Antibody Fv variants against HypA

The target is HypA, a bacterial maturation factor that helps deliver nickel to hydrogenases.

Target sequence: MHELSITGQLLDITLEHAEKAMASRVLKVNLVIGDLTGFSEESIKFYFDILSEGTKANKALLYVTRVPVLVRCGQCRTEFTPGDRTWRCPLCEGAFDEIVKGREFYVESIEVE

Starting antibody Fv: VH: QVQLQESGPGLVKPSETLSLTCTVSGFPVSLNFLHWVRQAPGKGLEWLGVIYIGGNTHYNTPFTSRLTISVDTSKNQFSLKLSSVTAADTAVYYCARQFGPMLTHWGQGTLVTVSS VL: EIVLTQSPDFQSVTPKEKVTITCRASQSVFLKLHWYQQKPDQSPKLLIKHAMLLESGIPSRFSGSGSGTDFTLTINSLEAEDAATYYCQQTYSSPWTFGQGTKLEIK

The predicted pose of the binder on its target:
């Protein structure tokens, strides 16, 4: 499953950071997830709880910050968030030529003891 | 660069105590969950126990009265003592480091033979 | 104690064939089932974690599936170096337990 695989990588990254920090326990994991990734926050939290049991990250709180899609119009350079079926610029109806935000997936920080 | 290496006597007399040391490099023993696993000749793997961060231990049921796992942080080592051994305790003994819920790094193993 | 029963105990296989090994738990272990490879005179090596996630550095011909009580390790195109004994392990409940092992040999 897509979220199971990425959550496994998330746990590995979290535990590596905790090791470098000389920590005995992970209290909180702060994630940044772009909306273009398609990852379900609920599924990631569900798998993280299962995978982290018996590790330093057991019962760690998973806090997710979502990043909306932001694109740039190729014609007028306006930055906008596309609609469902309309990826045209709201000012000039031009096509976008750049994805500015929305592809993020990373651990921003962890809190440890 | 993570390494674990078992050391100790290869021959132990019945009724005596089997004593092994795992010398570790690449991580501090005090901040890791550390395990002992054994394998009798020609047989499968048998989990013996774990020492948690903070020093609490949990041993497999048949060994609760005979097994002691301990840590020496000054030498970056952890050890196994198994008392009152018999021929049934003849095995290759592995030390292992837990990363996540898995045993990711293992020593090369050391054969201990229990014989008079 | 959770008993893990592997099948088969032994299999003689031809290179490039697909090999399937099963592991059945006496009670649900959810996704806390892992697979190890042990070559003769070597320590065990982690292959698959959490039933289906491939450990870093492990060839993609290895895969895992299952949850709960029934798990499968698959080698999609067997290579000669895959001759080894394979163990499943559960980490759902203490004591941690291993399956009895499955020995693969090359024909």
């Amino acid at each position: 499953m897509h979220e199971l695989s990425i959550t496994g990588q998330l746990l590995d990254i979290t535990l590596e950071h905790a090791e470098k920090a000389m920590a005995s326990r992970v209290l909180k994991v702060n994630l940044v997830i772009g909306d273009l990734t398609g990852f379900s926050e609920e599924s990631i939290k569900f798998y993280f709880d299962i995978l982290s049991e018996g590790t330093k990250a057991n019962k760690a709180l998973l806090y997710v910050t979502r990043v909306p899609v932001l694109v740039r119009c190729g014609q007028c350079r306006t930055e906008f968030t596309p609609g469902d079926r309309t990826w045209r610029c709201p000012l000039c109806e031009g096509a976008f030529d750049e994805i500015v935000k929305g592809r993020e997936f990373y651990v921003e920080s962890i809190e440890v003891e | 660069q993570v390494q674990l290496q078992e050391s100790g006597p290869g021959l132990v007399k019945p009724s005596e105590t089997l004593s092994l040391t795992c010398t570790v490099s690449g991580f501090p023993v005090s901040l890791n969950f550390l395990h002992w696993v054994r394998q009798a000749p020609g047989k499968g793997l048998e989990w013996l126990g774990v020492i948690y961060i903070g020093g609490n231990t949990h041993y497999n049921t048949p060994f609760t009265s005979r097994l002691t796992i301990s840590v020496d942080t000054s030498k970056n080592q952890f050890s196994l003592k198994l008392s009152s051994v018999t021929a049934a305790d003849t095995a290759v003994y592995y030390c292992a480091r837990q990363f996540g819920p898995m045993l990711t790094h293992w020593g090369q193993g050391t054969l201990v033979t229990v014989s008079s | 104690e959770i008993v893990l029963t592997q099948s088969p105990d032994f299999q003689s296989v031809t290179p490039k064939e697909k090999v399937t090994i099963t592991c059945r738990a006496s009670q649900s272990v959810f996704l806390k089932l892992h697979w190890y490879q042990q070559k003769p005179d070597q320590s065990p090596k982690l292959l698959i974690k959490h039933a289906m996630l491939l450990e870093s550095g492990i060839p993609s011909r290895f895969s895992g599936s299952g949850s709960g009580t029934d798990f499968t390790l698959t080698i999609n195109s067997l290579e000669a170096e895959d001759a080894a004994t394979y163990y499943c392990q559960q980490t759902y409940s203490s004591p941690w337990t291993f399956g009895q092992g499955t020995k693969l040999e090359i024909k």

The site spans two largely helical stretches of HypA, around Leu4 to Glu19 and Tyr47 to Ser52, and the loop after each, which carry Met22 to Ser24 and Glu53 to Lys56. Antibody residues are marked heavy or light, and all others belong to the target. Numbering runs sequentially along each chain and follows no antibody scheme.

Every structure and every effect on binding here is a computational prediction, with nothing measured. Each candidate is built on, and compared with, the best design so far, called the incumbent.

1. What verdict would you give heavy F99Y for binding HypA? Unfavourable; predicted binding goes down. Heavy Phe99, in CDR-H3, rests against Leu15 and Glu16, whereas the tyrosine variant cannot be placed with confidence. Tyrosine adds only a hydroxyl, so its polarity or extra length may suit this helical surface poorly.

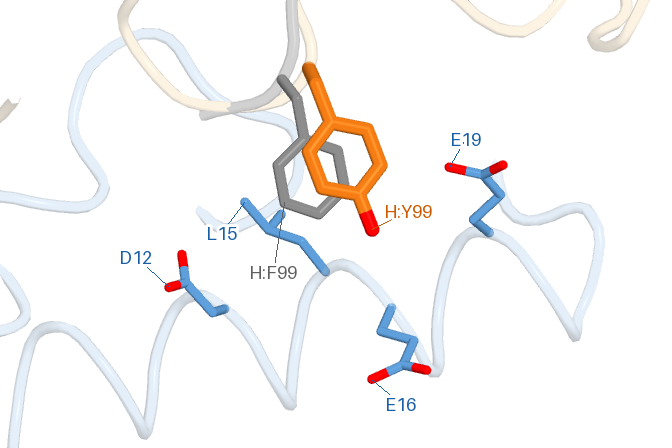
Heavy F99Y is shown with the old side chain in gray, the new one in orange, and target Asp12, Leu15, Glu16 and Glu19 in blue. Only one of the repeated predictions is pictured each time, with dashes for its possible hydrogen bonds; a bond that most other predictions lack is treated as absent in the text.

2. How does heavy F99T alter the way the antibody recognises HypA? Modelled recognition worsens sharply. Small, polar threonine replaces the same ring, and no reliable binding arrangement emerges. It is probably too short to cover Leu15 and Glu16 as phenylalanine does.

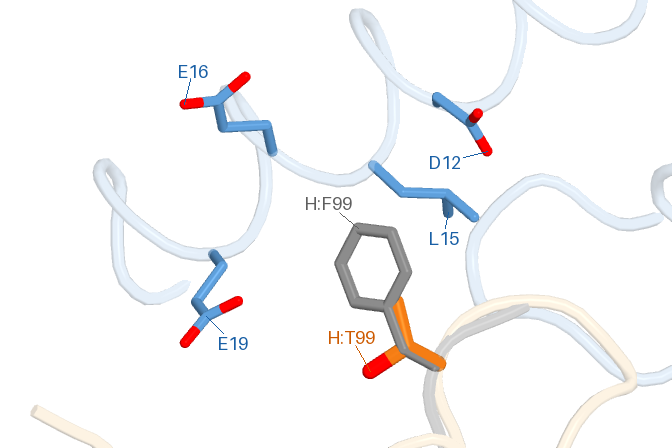
Heavy F99T is shown with target Asp12, Leu15, Glu16 and Glu19.

3. Is binding enhanced by heavy P28S? No, it is predicted to be essentially unaltered. Heavy Pro28, in CDR-H1, only grazes Met22, and serine makes no lasting contact. There seems to be little to lose here, and the starting design remains the incumbent.

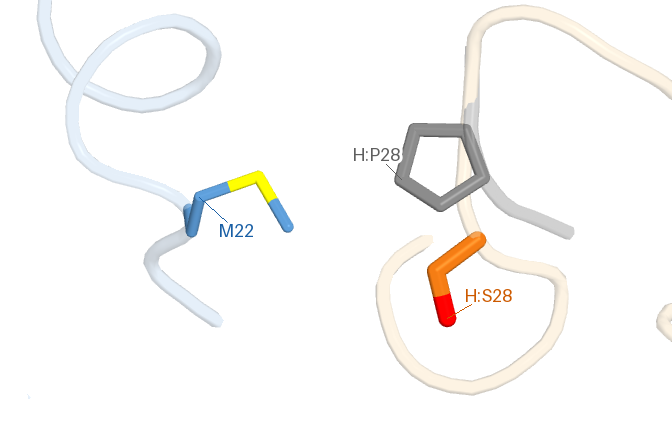
Heavy P28S is shown with target Met22.

4. What is your call on heavy P101K: keep, cut, or indifferent? Cut; computed binding is far worse. Heavy Pro101, in CDR-H3, sits against Thr55, while the lysine variant has no dependable pose. A long, charged side chain may be hard to accommodate so close to the target loop.

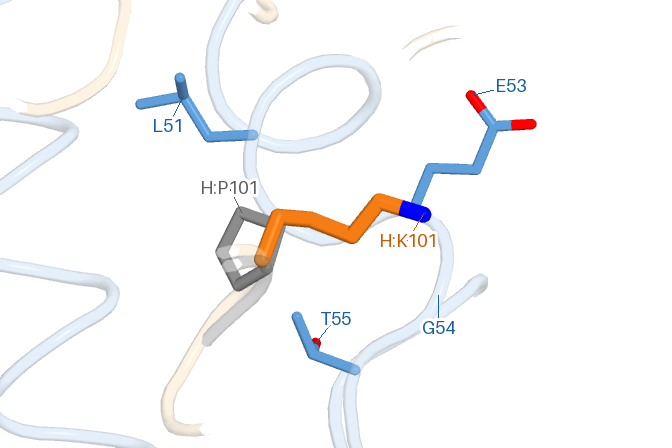
Heavy P101K is shown with target Leu51, Glu53, Gly54 and Thr55.

5. Should you prioritize heavy F33W when choosing which binders to make? Yes; binding is expected to rise. Heavy Phe33, in CDR-H1, touches Thr55, and tryptophan reaches both Thr55 and Gly54. Glycine leaves its backbone accessible, so the broader ring plausibly covers more of the loop. This candidate becomes the incumbent.

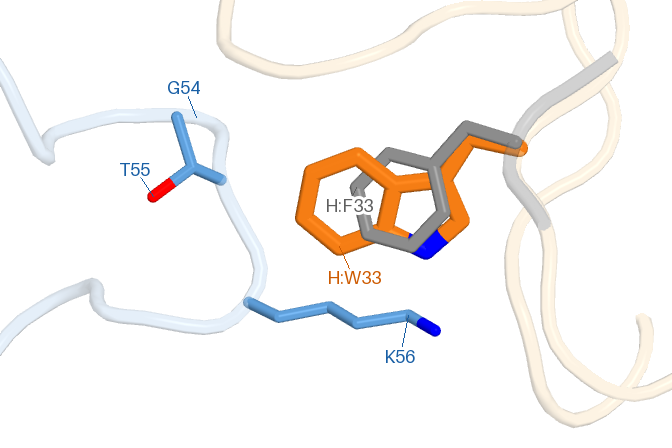
Heavy F33W is shown with target Gly54, Thr55 and Lys56.

6. True or false: relative to the incumbent, heavy P101T would favour binding? True, by prediction. Proline's contact with Thr55 gives way to threonine against Gly54, and light Lys32 shifts its packing from Ile50 to Leu51. Unlike lysine, threonine is compact and uncharged, and it may let CDR-H3 settle without proline's backbone constraint. The change is carried forward.

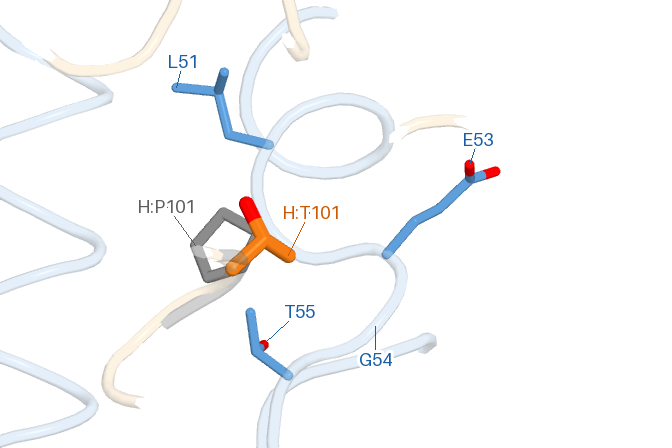
Heavy P101T is shown with target Leu51, Glu53, Gly54 and Thr55.

7. What verdict would you give heavy P28L/light H50L? Strongly unfavourable; predicted binding drops a long way. Heavy Leu28 meets Met22, as the incumbent's proline does. In CDR-L2, light His50 lies against Leu51, but its replacement finds no stable partner. Heavy Thr101 also loses Gly54, light Leu31 loses Tyr47, and light Leu53 loses Ser5. Removing the flat histidine ring may unsettle the surrounding interface, although neither change is tested alone.

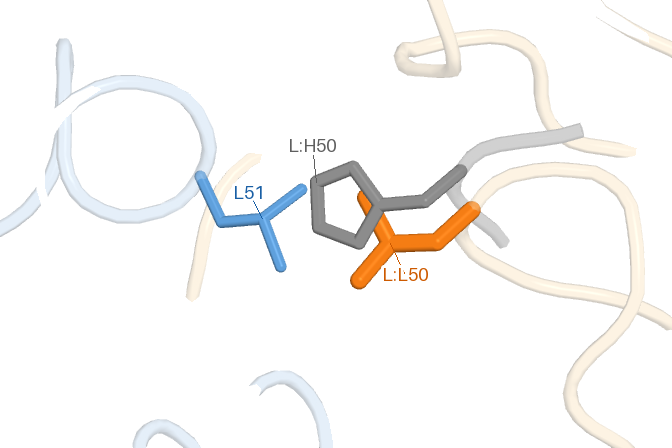
Light H50L is shown with target Leu51.

8. How does heavy L31F/heavy I53S alter recognition? Modelled recognition is about the same. At heavy position 31, in CDR-H1, phenylalanine trades Met22 for Ala23 while keeping the Ser24 contact and the backbone hydrogen bond to Lys56. In CDR-H2, serine gives up isoleucine's packing against Lys56. Elsewhere, heavy Phe99 gains Asp12, heavy Trp33 loses Thr55, and heavy Gln98 loses its hydrogen bond to the Gly54 backbone. Gains and losses may cancel, and neither change is kept.

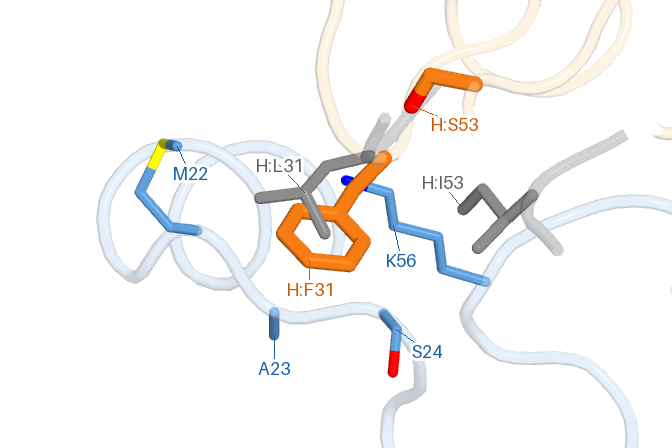
Heavy L31F/heavy I53S is shown with target Met22, Ala23, Ser24 and Lys56.

9. Is binding enhanced by heavy R97M? No, computed binding is diminished. Heavy Arg97, in CDR-H3, forms a salt bridge with Glu19, while uncharged methionine makes no persistent contact. Heavy Phe27 and heavy Phe99 now touch Glu19, and heavy Leu31 loses Ser24. Nonpolar packing appears to be a poor substitute for pairing that glutamate with a positive charge.

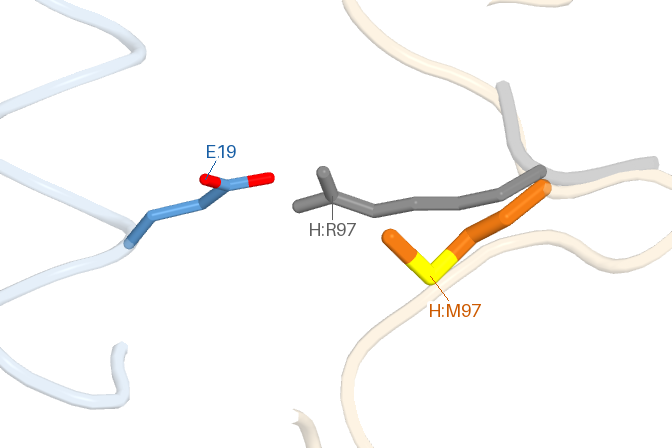
Heavy R97M is shown with target Glu19.

10. What is your call on heavy L31D/heavy T101H: keep, cut, or indifferent? Cut; binding is predicted to be much worse. In the incumbent, heavy Leu31 contacts Met22 and Ser24 and makes a backbone hydrogen bond to Lys56, while heavy Thr101 meets Gly54. The variant's placement is too uncertain to give contacts. Aspartate could be unwelcome beside nonpolar Met22, and histidine could crowd Gly54, but their effects cannot be separated.

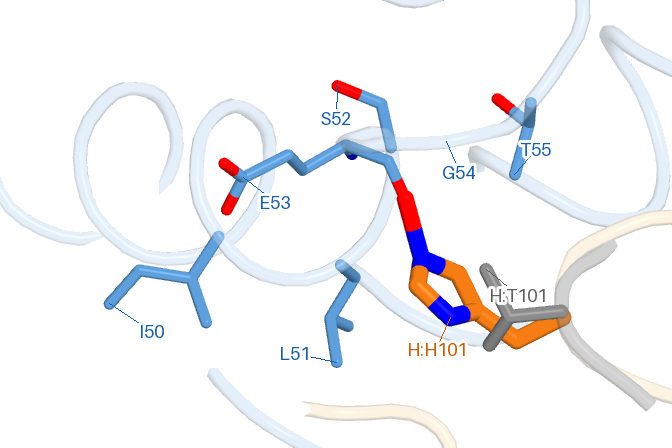
Heavy T101H is shown with the target stretch from Ile50 to Thr55.

11. Should you prioritize light A51V? Yes; predicted binding rises. Neither alanine nor valine at this CDR-L2 position holds a contact with HypA, yet light Leu31, in CDR-L1, gains packing against Ile50 and Leu51. The effect is presumably indirect, with the larger valine nudging or supporting the neighbouring loop. Light Val51 joins the incumbent.

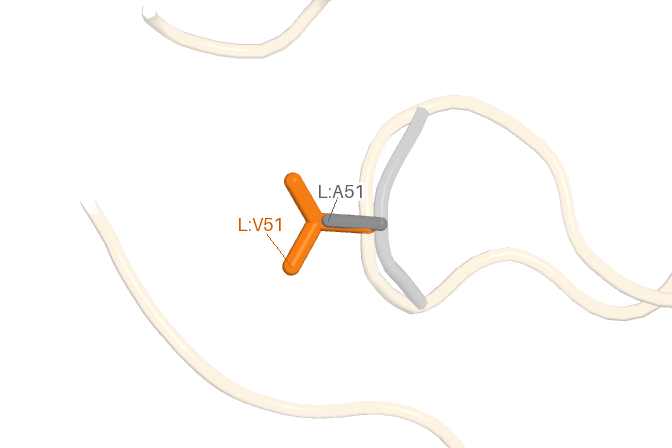
Light A51V is shown with no target residue near enough to be drawn.

12. True or false: heavy G100R/light L53G would favour binding? False; it is expected to disfavour binding severely. Heavy Gly100, in CDR-H3, brushes Leu15, Gly54 and Thr55, and light Leu53, in CDR-L2, leans on Ser5. No trustworthy pose is found for the variant. Arginine may not fit where glycine lies between helix and loop, and the light change removes a packing side chain. Either or both could be responsible.

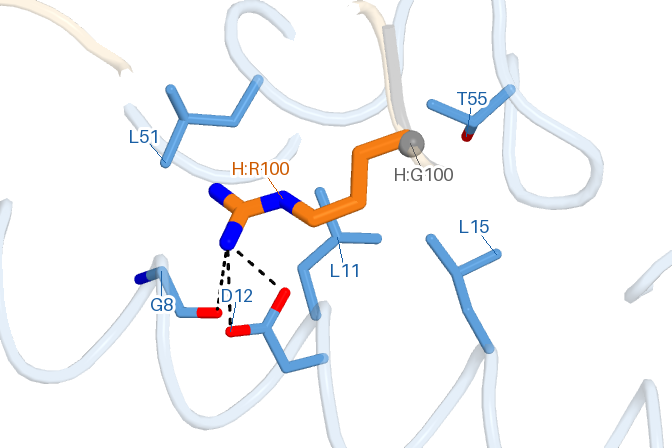
Heavy G100R is shown with target Gly8, Leu11, Asp12, Leu15, Leu51 and Thr55.

13. What verdict would you give light M52E? Neutral; computed binding is flat. Light Met52, in CDR-L2, touches Met1 and Leu4. Glutamate retains only Leu4, which light Leu53 now also reaches. The carbon stem of glutamate may supply enough packing while its charge stays exposed to water. The incumbent keeps methionine.

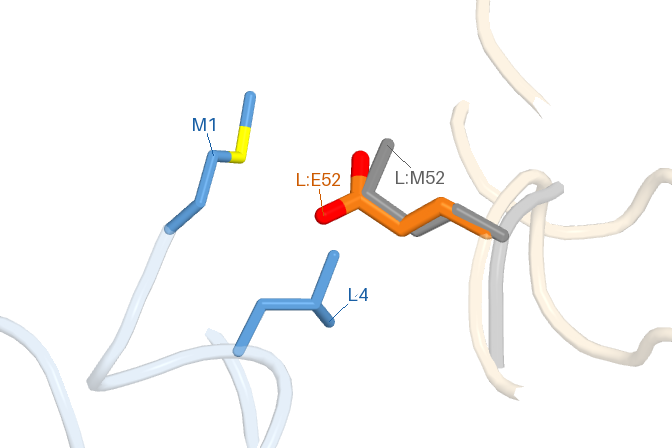
Light M52E is shown with target Met1 and Leu4.

14. How does heavy P28M/heavy F99Y alter recognition? Predicted recognition worsens. Heavy Met28 preserves proline's contact with Met22. Heavy Tyr99 still lies against Leu15, but hydrogen bonds to the backbone of Asp12 and Glu16 replace phenylalanine's packing on those residues. Such bonds may not repay the cost of stripping water from a hydroxyl. That fits tyrosine's result in candidate 1, though a contribution from methionine cannot be excluded.

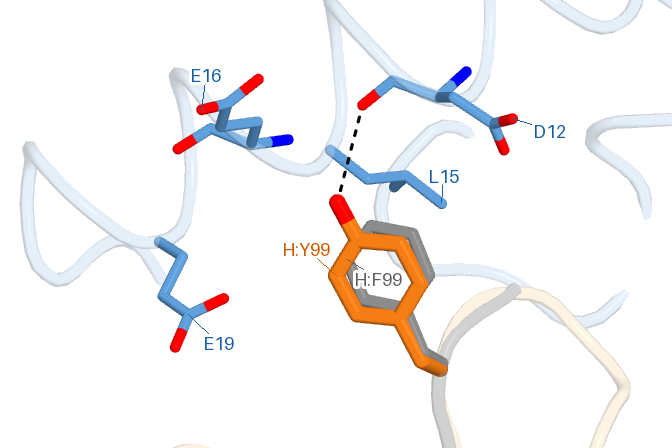
Heavy F99Y is shown with target Asp12, Leu15, Glu16 and Glu19.

15. Is binding enhanced by heavy W33F/light F30I? Yes, modelled binding is enhanced. Heavy Trp33 contacts Thr55 and Lys56 in the incumbent, and the restored phenylalanine keeps only Thr55. In CDR-L1, light Phe30 no longer has a consistent contact, whereas isoleucine nestles against Ile50. This hydrophobic pairing is a plausible source of the gain, since tryptophan is preferred in candidate 5, but neither change is isolated in the present background. Both are carried forward.

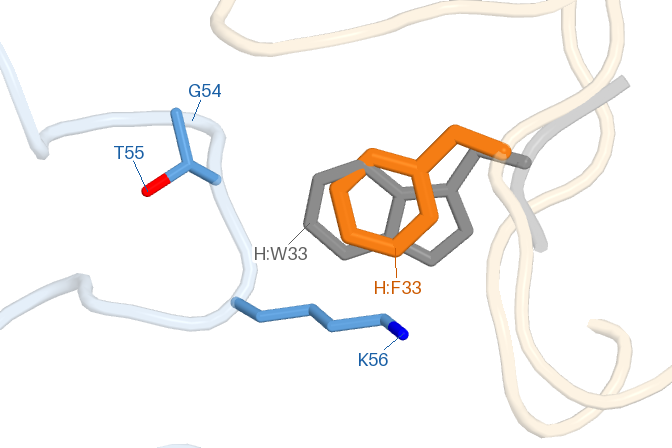
Heavy W33F is shown with target Gly54, Thr55 and Lys56.

16. What is your call on heavy Q98K: keep, cut, or indifferent? Cut; predicted binding falls steeply. Glutamine and lysine at this CDR-H3 position both hydrogen-bond to the Gly54 backbone. However, heavy Phe99 loses Asp12, heavy Thr101 loses Gly54, and light Lys32 loses its bond to the Leu51 backbone while gaining packing against Ile50. The longer, charged side chain seems to keep its own bond at its neighbours' expense.

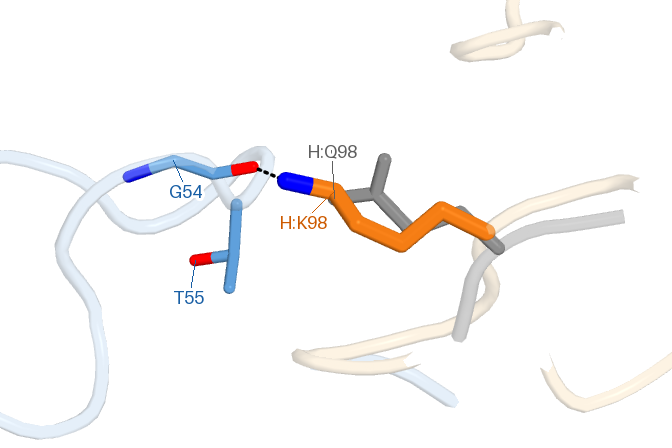
Heavy Q98K is shown with target Gly54 and Thr55.

17. Should you prioritize heavy F27E/heavy G100R? No, deprioritize it; binding is expected to fall greatly. Heavy Phe27, in CDR-H1, just reaches Glu19, and heavy Gly100 skims Leu15, Gly54 and Thr55. The variant cannot be positioned reliably. Glutamate could repel Glu19, and arginine could crowd the interface. The parallel with candidate 12 casts suspicion on arginine, although it is never tested alone.

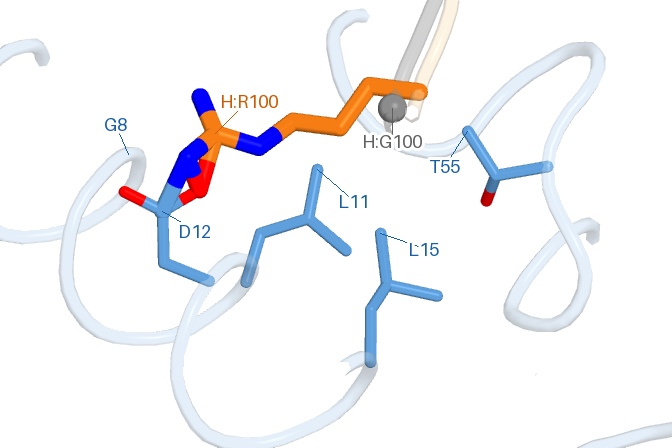
Heavy G100R is shown with target Gly8, Leu11, Asp12, Leu15 and Thr55.

The best design overall is candidate 15: VH: QVQLQESGPGLVKPSETLSLTCTVSGFPVSLNFLHWVRQAPGKGLEWLGVIYIGGNTHYNTPFTSRLTISVDTSKNQFSLKLSSVTAADTAVYYCARQFGTMLTHWGQGTLVTVSS VL: EIVLTQSPDFQSVTPKEKVTITCRASQSVILKLHWYQQKPDQSPKLLIKHVMLLESGIPSRFSGSGSGTDFTLTINSLEAEDAATYYCQQTYSSPWTFGQGTKLEIK

It differs from the start by heavy P101T/light F30I/light A51V, with heavy position 33 back at phenylalanine. It is predicted to bind far better than the start, and its interface is modelled with confidence.

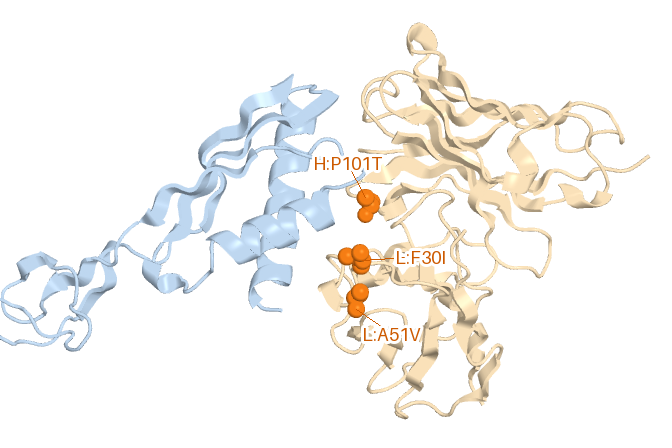
The whole final complex is shown with HypA in pale blue, the antibody in pale orange, and the side chains that differ from the start as orange spheres.

Along HypA's first helix, the predictions favour a nonpolar ring, heavy Phe99, over Asp12, Leu15 and Glu16, and a positive charge, heavy Arg97, opposite Glu19. Light Lys49, in the framework, forms another salt bridge with Asp12, though its importance is untested. Near Gly54 and Thr55, they favour a neutral hydrogen-bond donor at heavy Gln98 and a compact residue at heavy Thr101, with heavy Gly100 probably best left alone. Both aromatics tried at heavy position 33 appear in improved designs, and heavy Leu31 supplies nonpolar cover for Met22.

Around Tyr47, Ile50 and Leu51, the favoured design offers aliphatic packing from light Ile30 and light Leu31, apparently helped by light Val51. It retains the ring of light His50 and the hydrogen bonds from light Lys32 to the target backbone. Heavy position 28 and light position 52 look more tolerant, accepting serine and glutamate respectively.

The predictions argue against tyrosine or threonine at heavy 99, lysine at heavy 98 or 101, and loss of the charge at heavy 97. On the less direct evidence of paired changes, they also discourage bulk at heavy 100 or 101, acidic residues at heavy 27 or 31, leucine at light 50 and glycine at light 53.